User: What surface does this minibinder cover on its target, a chalcone isomerase family protein from Sideroxydans sp.?

Target: MNKILWAVCGLLLSLNANARDVADVRVAEAAQVSGHSLQLNGAGTRTKVIIDVYVGALYLESRMTSAEAVLADKGVKRVALHMLYGMKSAKLLDAFKKGLEENHSAAELAALDGGMKKFFAIFDSVSGVSPGDTIFLDYLPAIGTKVIINGKERGVVEGADVNRALLKIWLGENPVEKSLKKDMLGLN

Starting binder: SREEELAELVKQMVKAEVDDEEARVAIRKKLNQMPGLSEGEKDRLAPELMVRFREQRAAYRAAQ

Predicted complex (target, then binder):
């Protein structure tokens, strides 16, 4: 009797090995991005003061624990944001802009201006996000950064430099949150 | 202490440059986490903390 119950519990734990819970979000351990198999590199919670804003997850083709390795990697990537706090698109864009400004010089931002304007314009078609919504930033080397909101493709912005700049919001020298950077790099 | 925790919350909200809506949510969340406060006490304290936040935010912005 007890051995059967123990075996069932062990099996259930094994079946859950393909996802983990971060805050109130179940984060998949793997993702398919345009036919490419990615693995969860790490995930953590963005907390603004005491407000949980989202769970951020980084998916890579192979595990990497340094920001420099991820930023130099030319492979397919996903940044997944699982929203915990609702915000209008203008506020979401302000958060992206602040993260970019904290991690780039004025000259670097000027060089990225065209790509960043295209990125921000993708959000013109959405009024905002609510708790439970997802935002995926999928990098595909031949295409650029694909923006997917709640499973719907919203647009694409070309350029490895644009994707690298977006990654620095979480992985740069002045990340949005140092603990989230460590979590996304699998460092804990 | 309670006052030290609330003062620290206001300081953190100013440093994080939260807007008024975020501040109201954070203040209410913090008051709900504190033992021994009635709903009436929370309803009195929340607007007082918003005033403190707005004053400190204004001072912070003027120093930038």
């Amino acid at each position: 009797m007890n051995k059967i119950l123990w075996a069932v519990c062990g099996l259930l734990l094994s079946l859950n090995a393909n996802a983990r819970d971060v805050a109130d979000v179940r984060v998949a351990e793997a993702a398919q991005v345009s036919g490419h198999s990615l693995q969860l590199n790490g995930a953590g919670t963005r907390t603004k003061v005491i407000i949980d804003v989202y769970v951020g997850a980084l998916y890579l083709e192979s595990r990497m624990t340094s920001a420099e390795a991820v930023l130099a990697d030319k492979g397919v990537k996903r940044v997944a944001l699982h929203m915990l706090y609702g915000m209008k698109s203008a506020k979401l864009l302000d958060a992206f802009k602040k993260g970019l400004e904290e991690n780039h010089s004025a000259a670097e931002l000027a060089a990225l201006d065209g790509g960043m304007k295209k990125f921000f314009a993708i959000f013109d078609s959405v009024s905002g996000v609510s708790p439970g919504d997802t935002i995926f930033l999928d990098y595909l080397p031949a295409i650029g950064t694909k923006v997917i909101i709640n499973g719907k493709e919203r647009g694409v912005v070309e350029g490895a430099d644009v994707n690298r700049a977006l990654l620095k919001i979480w992985l740069g020298e002045n990340p949005v949150e140092k603990s989230l950077k460590k979590d996304m790099l699998g460092l804990n | 202490s309670r006052e030290e925790e609330l003062a620290e919350l206001v300081k953190q909200m100013v440093k994080a440059e939260v807007d008024d809506e975020e501040a109201r949510v954070a203040i209410r969340k913090k008051l709900n986490q504190m033992p021994g406060l009635s709903e009436g006490e929370k309803d009195r304290l929340a607007p007082e903390l918003m005033v403190r936040f707005r004053e400190q935010r204004a001072a912070y912005r003027a120093a930038q």

Model: It covers a greasy stretch, V49, I50 and I51, along with the loop residue Y85 and two lysines, K48 on a strand and K91 on a helix. The binder approaches with two helices and their connecting loop. All structures and binding effects here are predictions, not experimental findings.

User: After E22G+K29R, how well does it bind?

Model: Probably far less well, and no reliable pose emerges. In the starting design, our baseline, binder E22 forms salt bridges with target K48 and K91, while binder K29 hydrogen-bonds to the target backbone at I50. Glycine removes the acid and may loosen helix 2, though arginine could share the blame.

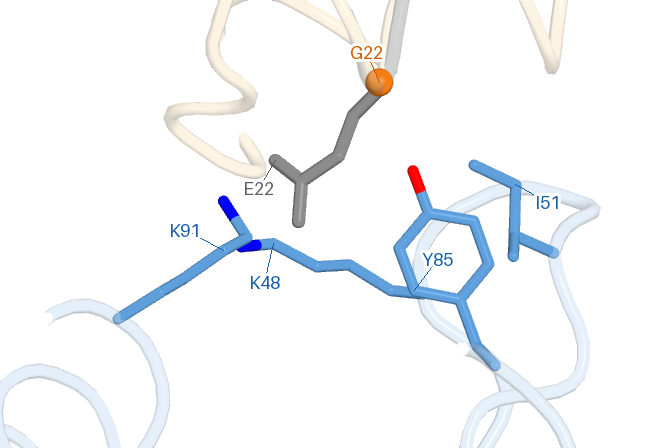
E22G laid onto the baseline pose near target K48, I51, Y85 and K91, with the old side chain gray, the new orange and the target blue. In every panel, a dashed line is a polar contact in that particular model; the text counts only contacts that most of the models share.

User: Might Q12N+D19P make it a weaker binder?

Model: Yes, much weaker in the prediction, with no trustworthy placement. Binder Q12 only grazes target V49, but D19, in the loop, pairs with target K91. Proline cannot supply that charge and may distort the loop.

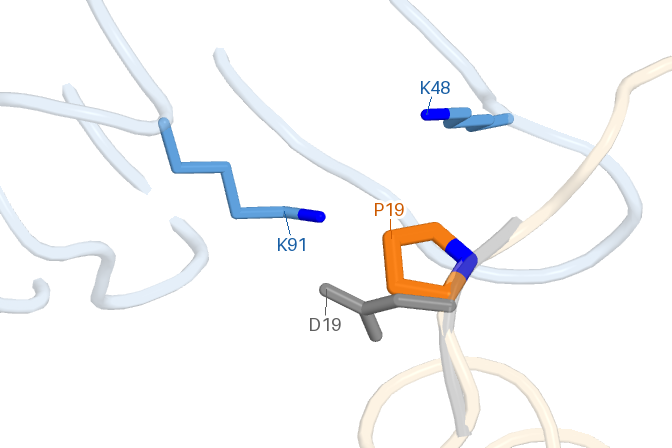
D19P overlaid on the baseline pose near target K48 and K91.

User: Does A26F+K29M help, hurt or do nothing?

Model: It is predicted to hurt. Binder F26 adds target V49 to alanine's contact with I51, while M29 trades the hydrogen bond at I50 for contact with I51. Binder E22 and V25 both lose I51, and E22 also loses Y85, so the ring may be displacing its neighbours.

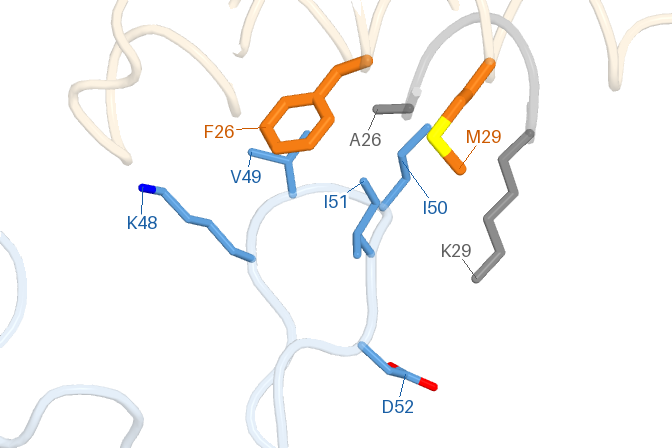
A26F+K29M beside target K48 through D52.

User: Is E21K+A26L positive, negative or null for affinity?

Model: Strongly negative, most likely, and the pose is uncertain. Baseline E21 only brushes target Y85, and A26 rests against I51. Leucine may crowd that spot, or the added positive charge may suit a lysine-bearing surface poorly.

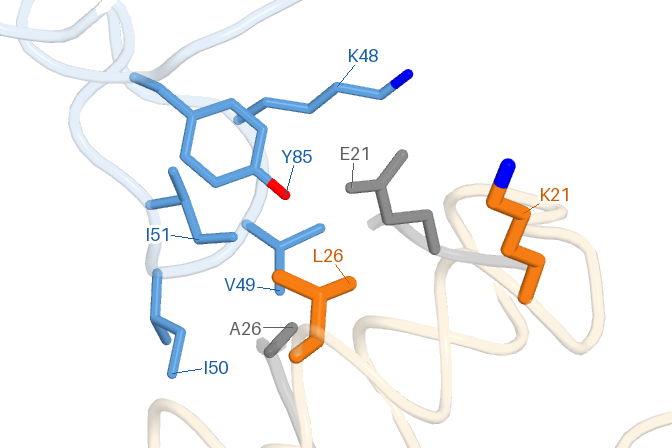
E21K+A26L near target K48 through I51 and Y85.

User: Tell me plainly whether A16L+E21G helps or harms.

Model: It harms predicted binding considerably. Binder L16 meets target V49, which alanine only skimmed, and G21 stays marginal to Y85. These contacts don't explain the drop, though glycine could destabilize helix 2.

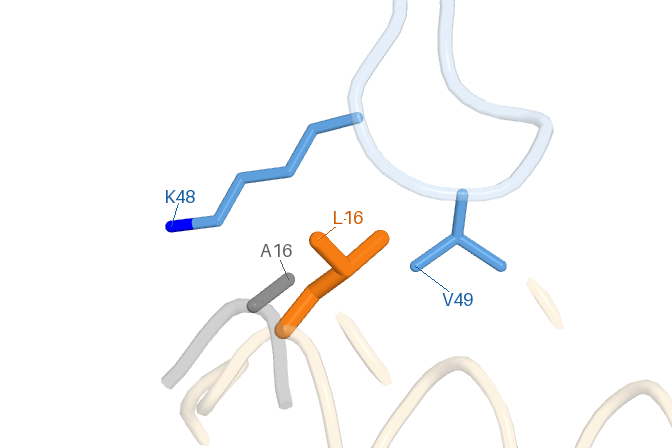
A16L beside target K48 and V49.

User: Real talk, is E21Q+E22Q bad news?

Model: Yes, predicted binding suffers. Binder position 21 still just brushes Y85, but Q22 keeps only Y85, losing I51 and both lysines. Glutamine is nearly glutamate's shape, so missing charge is the likely cause.

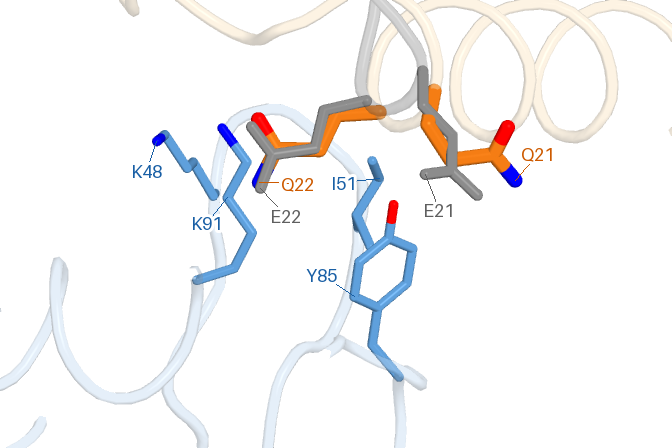
E21Q+E22Q near target K48, I51, Y85 and K91.

User: How well does it bind after L9H+E21F?

Model: Probably far worse, with no dependable pose. Baseline L9, on helix 1, lies against target I50, and polar histidine may be a poor substitute. Phenylalanine also removes an acid near Y85, so either could be responsible.

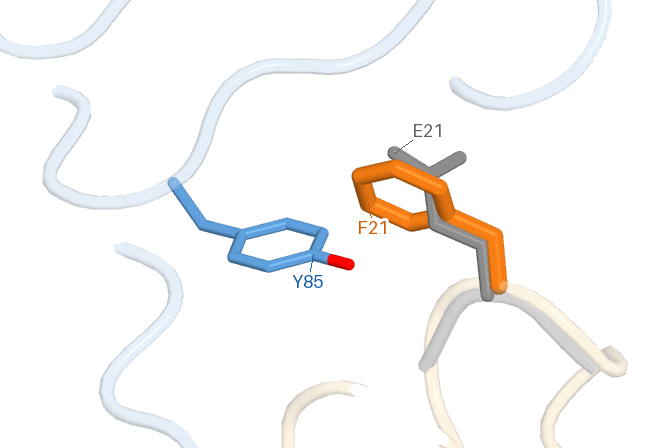
E21F superimposed on the baseline pose near target Y85.

User: Would Q12F+E17Q+D19E weaken it?

Model: Yes, greatly, by the prediction, which cannot settle on a pose. Baseline Q12 grazes target V49, and E17 grazes K48 and K98. E19 retains the charge that pairs with K91 but lengthens its reach. The three effects can't be separated.

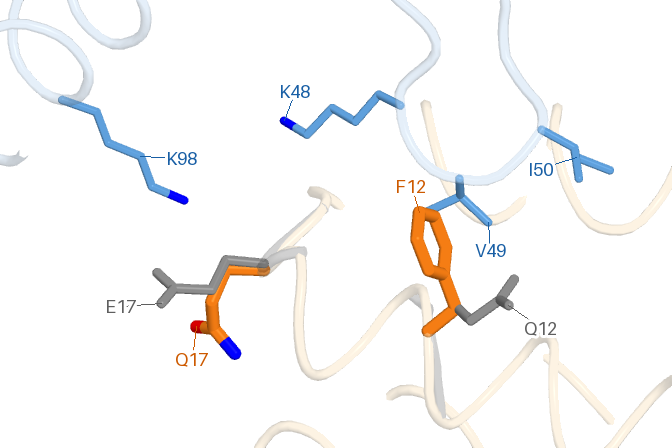
Q12F+E17Q laid onto the baseline pose near target K48, V49, I50 and K98.

User: Rate E22R+A26V+K29R: helpful, hurtful or neutral?

Model: Very hurtful, as modelled, and no convincing complex forms. Binder R22 would put a positive charge where glutamate pairs with two target lysines, plausibly repelling them. The other replacements alter contacts with I51 and I50 and may contribute.

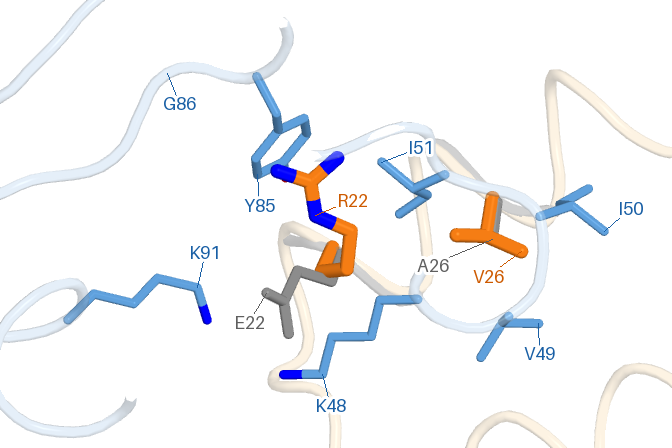
E22R+A26V overlaid on the baseline pose near target K48 through I51, Y85, G86 and K91.

User: And A16S+K29L for affinity: positive, negative or null?

Model: Positive, most likely, making this candidate the baseline. Binder S16 remains at the fringe of target K48 and V49. L29 gives up the backbone hydrogen bond but lies against both I50 and I51, while E22 loses I51. Leucine plausibly suits these greasy residues, although serine may contribute.

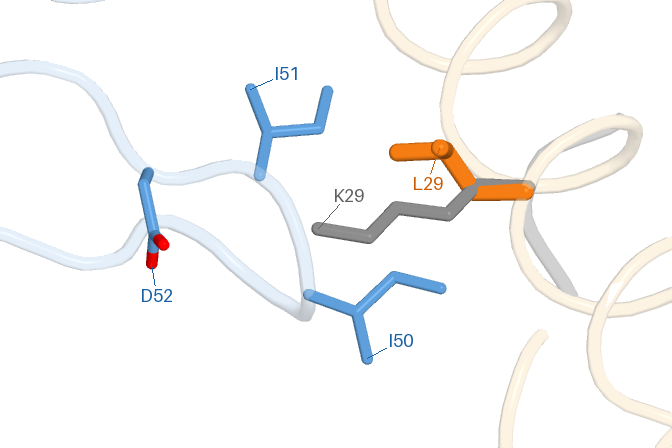
K29L beside target I50, I51 and D52.

User: Plainly, does E22D+A26M help or harm?

Model: It is predicted to help, and both replacements carry forward. The shorter binder D22 loses target K48 but keeps the K91 salt bridge and gains a hydrogen bond to Y85. M26 extends from I51 to all of K48 through I51, perhaps fitting because it is flexible. These gains seem to outweigh binder V18 losing K48 and V25 losing Y85.

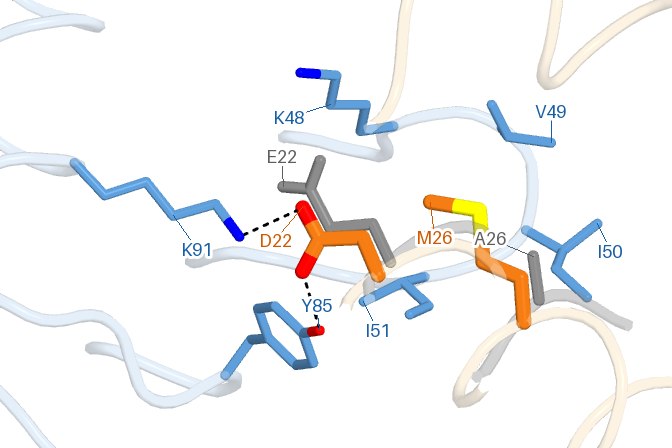
E22D+A26M near target K48 through I51, Y85 and K91.

User: Is V18F+M26A+N32D bad news for binding?

Model: No, predicted binding rises, giving a new baseline. Binder F18 reaches from the loop onto target K48, V49 and I51, where valine hardly made contact. A26 retains only I50 and I51, so the ring may take over space methionine vacates. Position 32 has no steady contact either way. Elsewhere, binder Q12 gains V49, V25 regains Y85 and L29 loses I50.

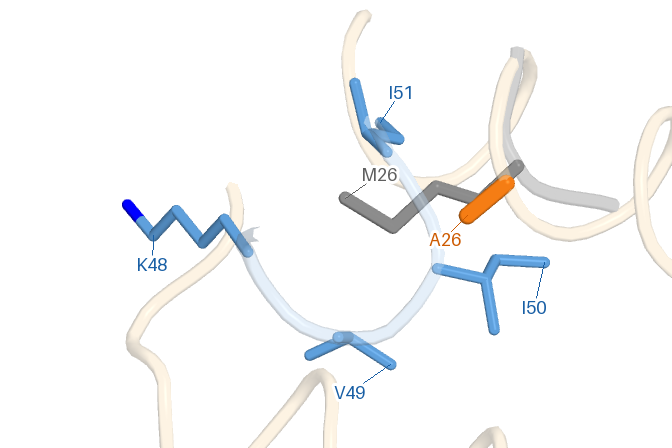
M26A beside target K48 through I51.

User: After V25T+A26P+K30L, how does it bind?

Model: Probably much less well, without a credible pose. Baseline V25 contacts target I51 and Y85, A26 meets both isoleucines, and K30 only skims I50. Proline may break helix 2, and threonine adds polarity to a greasy contact.

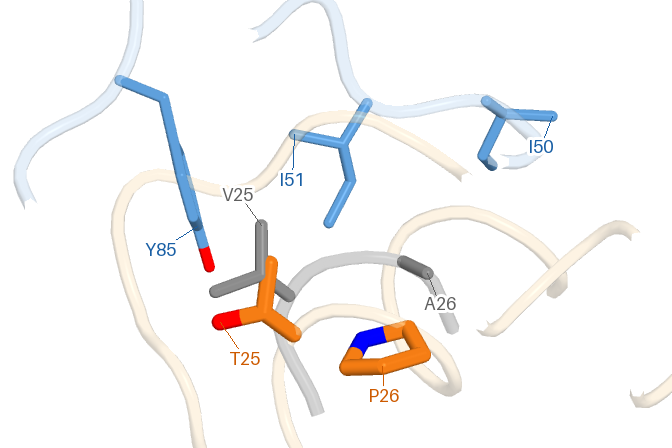
V25T+A26P laid onto the baseline pose near target I50, I51 and Y85.

User: I wonder whether L9V+E17R+A26Y makes it weaker.

Model: Far weaker, the prediction says, and its placement is unresolved. Binder E17 pairs with target K98 in this baseline, so arginine could bring repulsion. Valine may fall short of I50, and tyrosine may crowd I50 and I51.

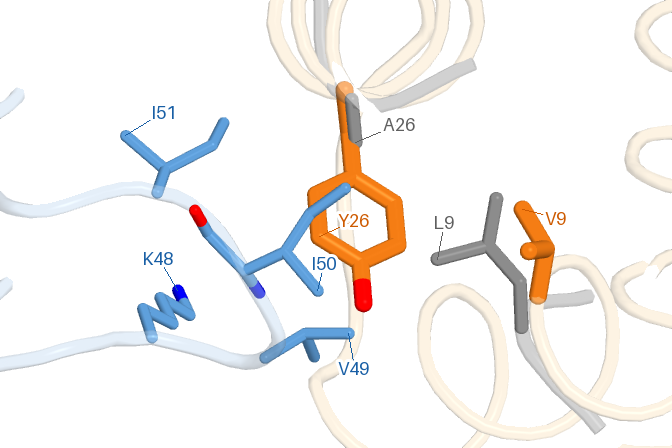
L9V+A26Y superimposed on the baseline pose near target K48 through I51.

User: Does Q12M+D19I+E21D help, hurt or neither?

Model: It is expected to hurt. Binder M12 keeps the contact with target V49, and D21 still only brushes Y85. I19 loses the K91 salt bridge, the likeliest cause.

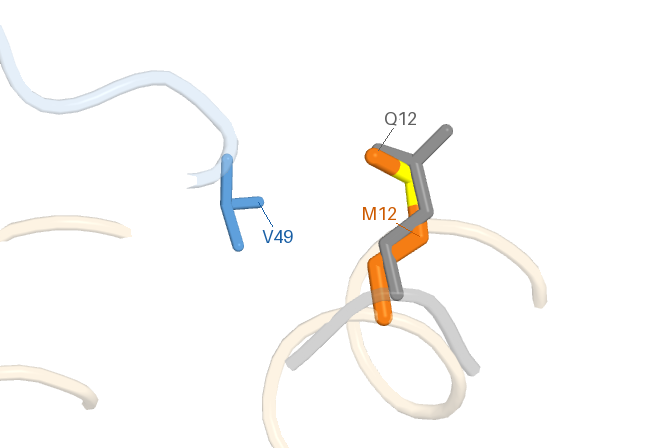
Q12M beside target V49.

User: Which design is best overall?

Model: The baseline carrying A16S+V18F+E22D+K29L+N32D, predicted to bind far better than the start and with a confident interface.

Final binder: SREEELAELVKQMVKSEFDDEDARVAIRLKLDQMPGLSEGEKDRLAPELMVRFREQRAAYRAAQ

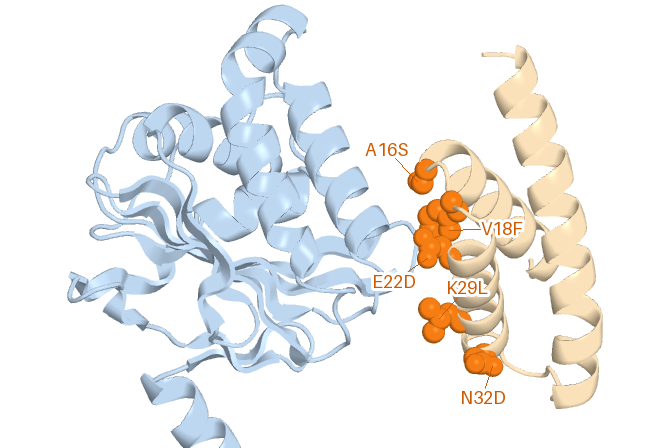
The final complex, target pale blue and binder pale orange, with side chains that differ from the start as orange spheres.

User: What does this target want from a binder?

Model: The predictions favor hydrophobic cover for target V49 through I51, with acids for the nearby lysines. On the binder, that means L9 against I50, aromatic F18 across K48, V49 and I51, V25 against I51 and Y85, and a small A26 alongside F18. Q12 adds contact with V49, and leucine at 29 appears suitable. Binder E17 pairs with K98, D19 and D22 pair with K91, and D22 also hydrogen-bonds to Y85.

They disfavor removing or reversing those charges, placing glycine or proline in helix 2, and putting rings or branched side chains at 26. Every candidate altering binder E21 also fares worse, despite its faint contact. Because replacements always come in groups, each single-position preference remains an inference.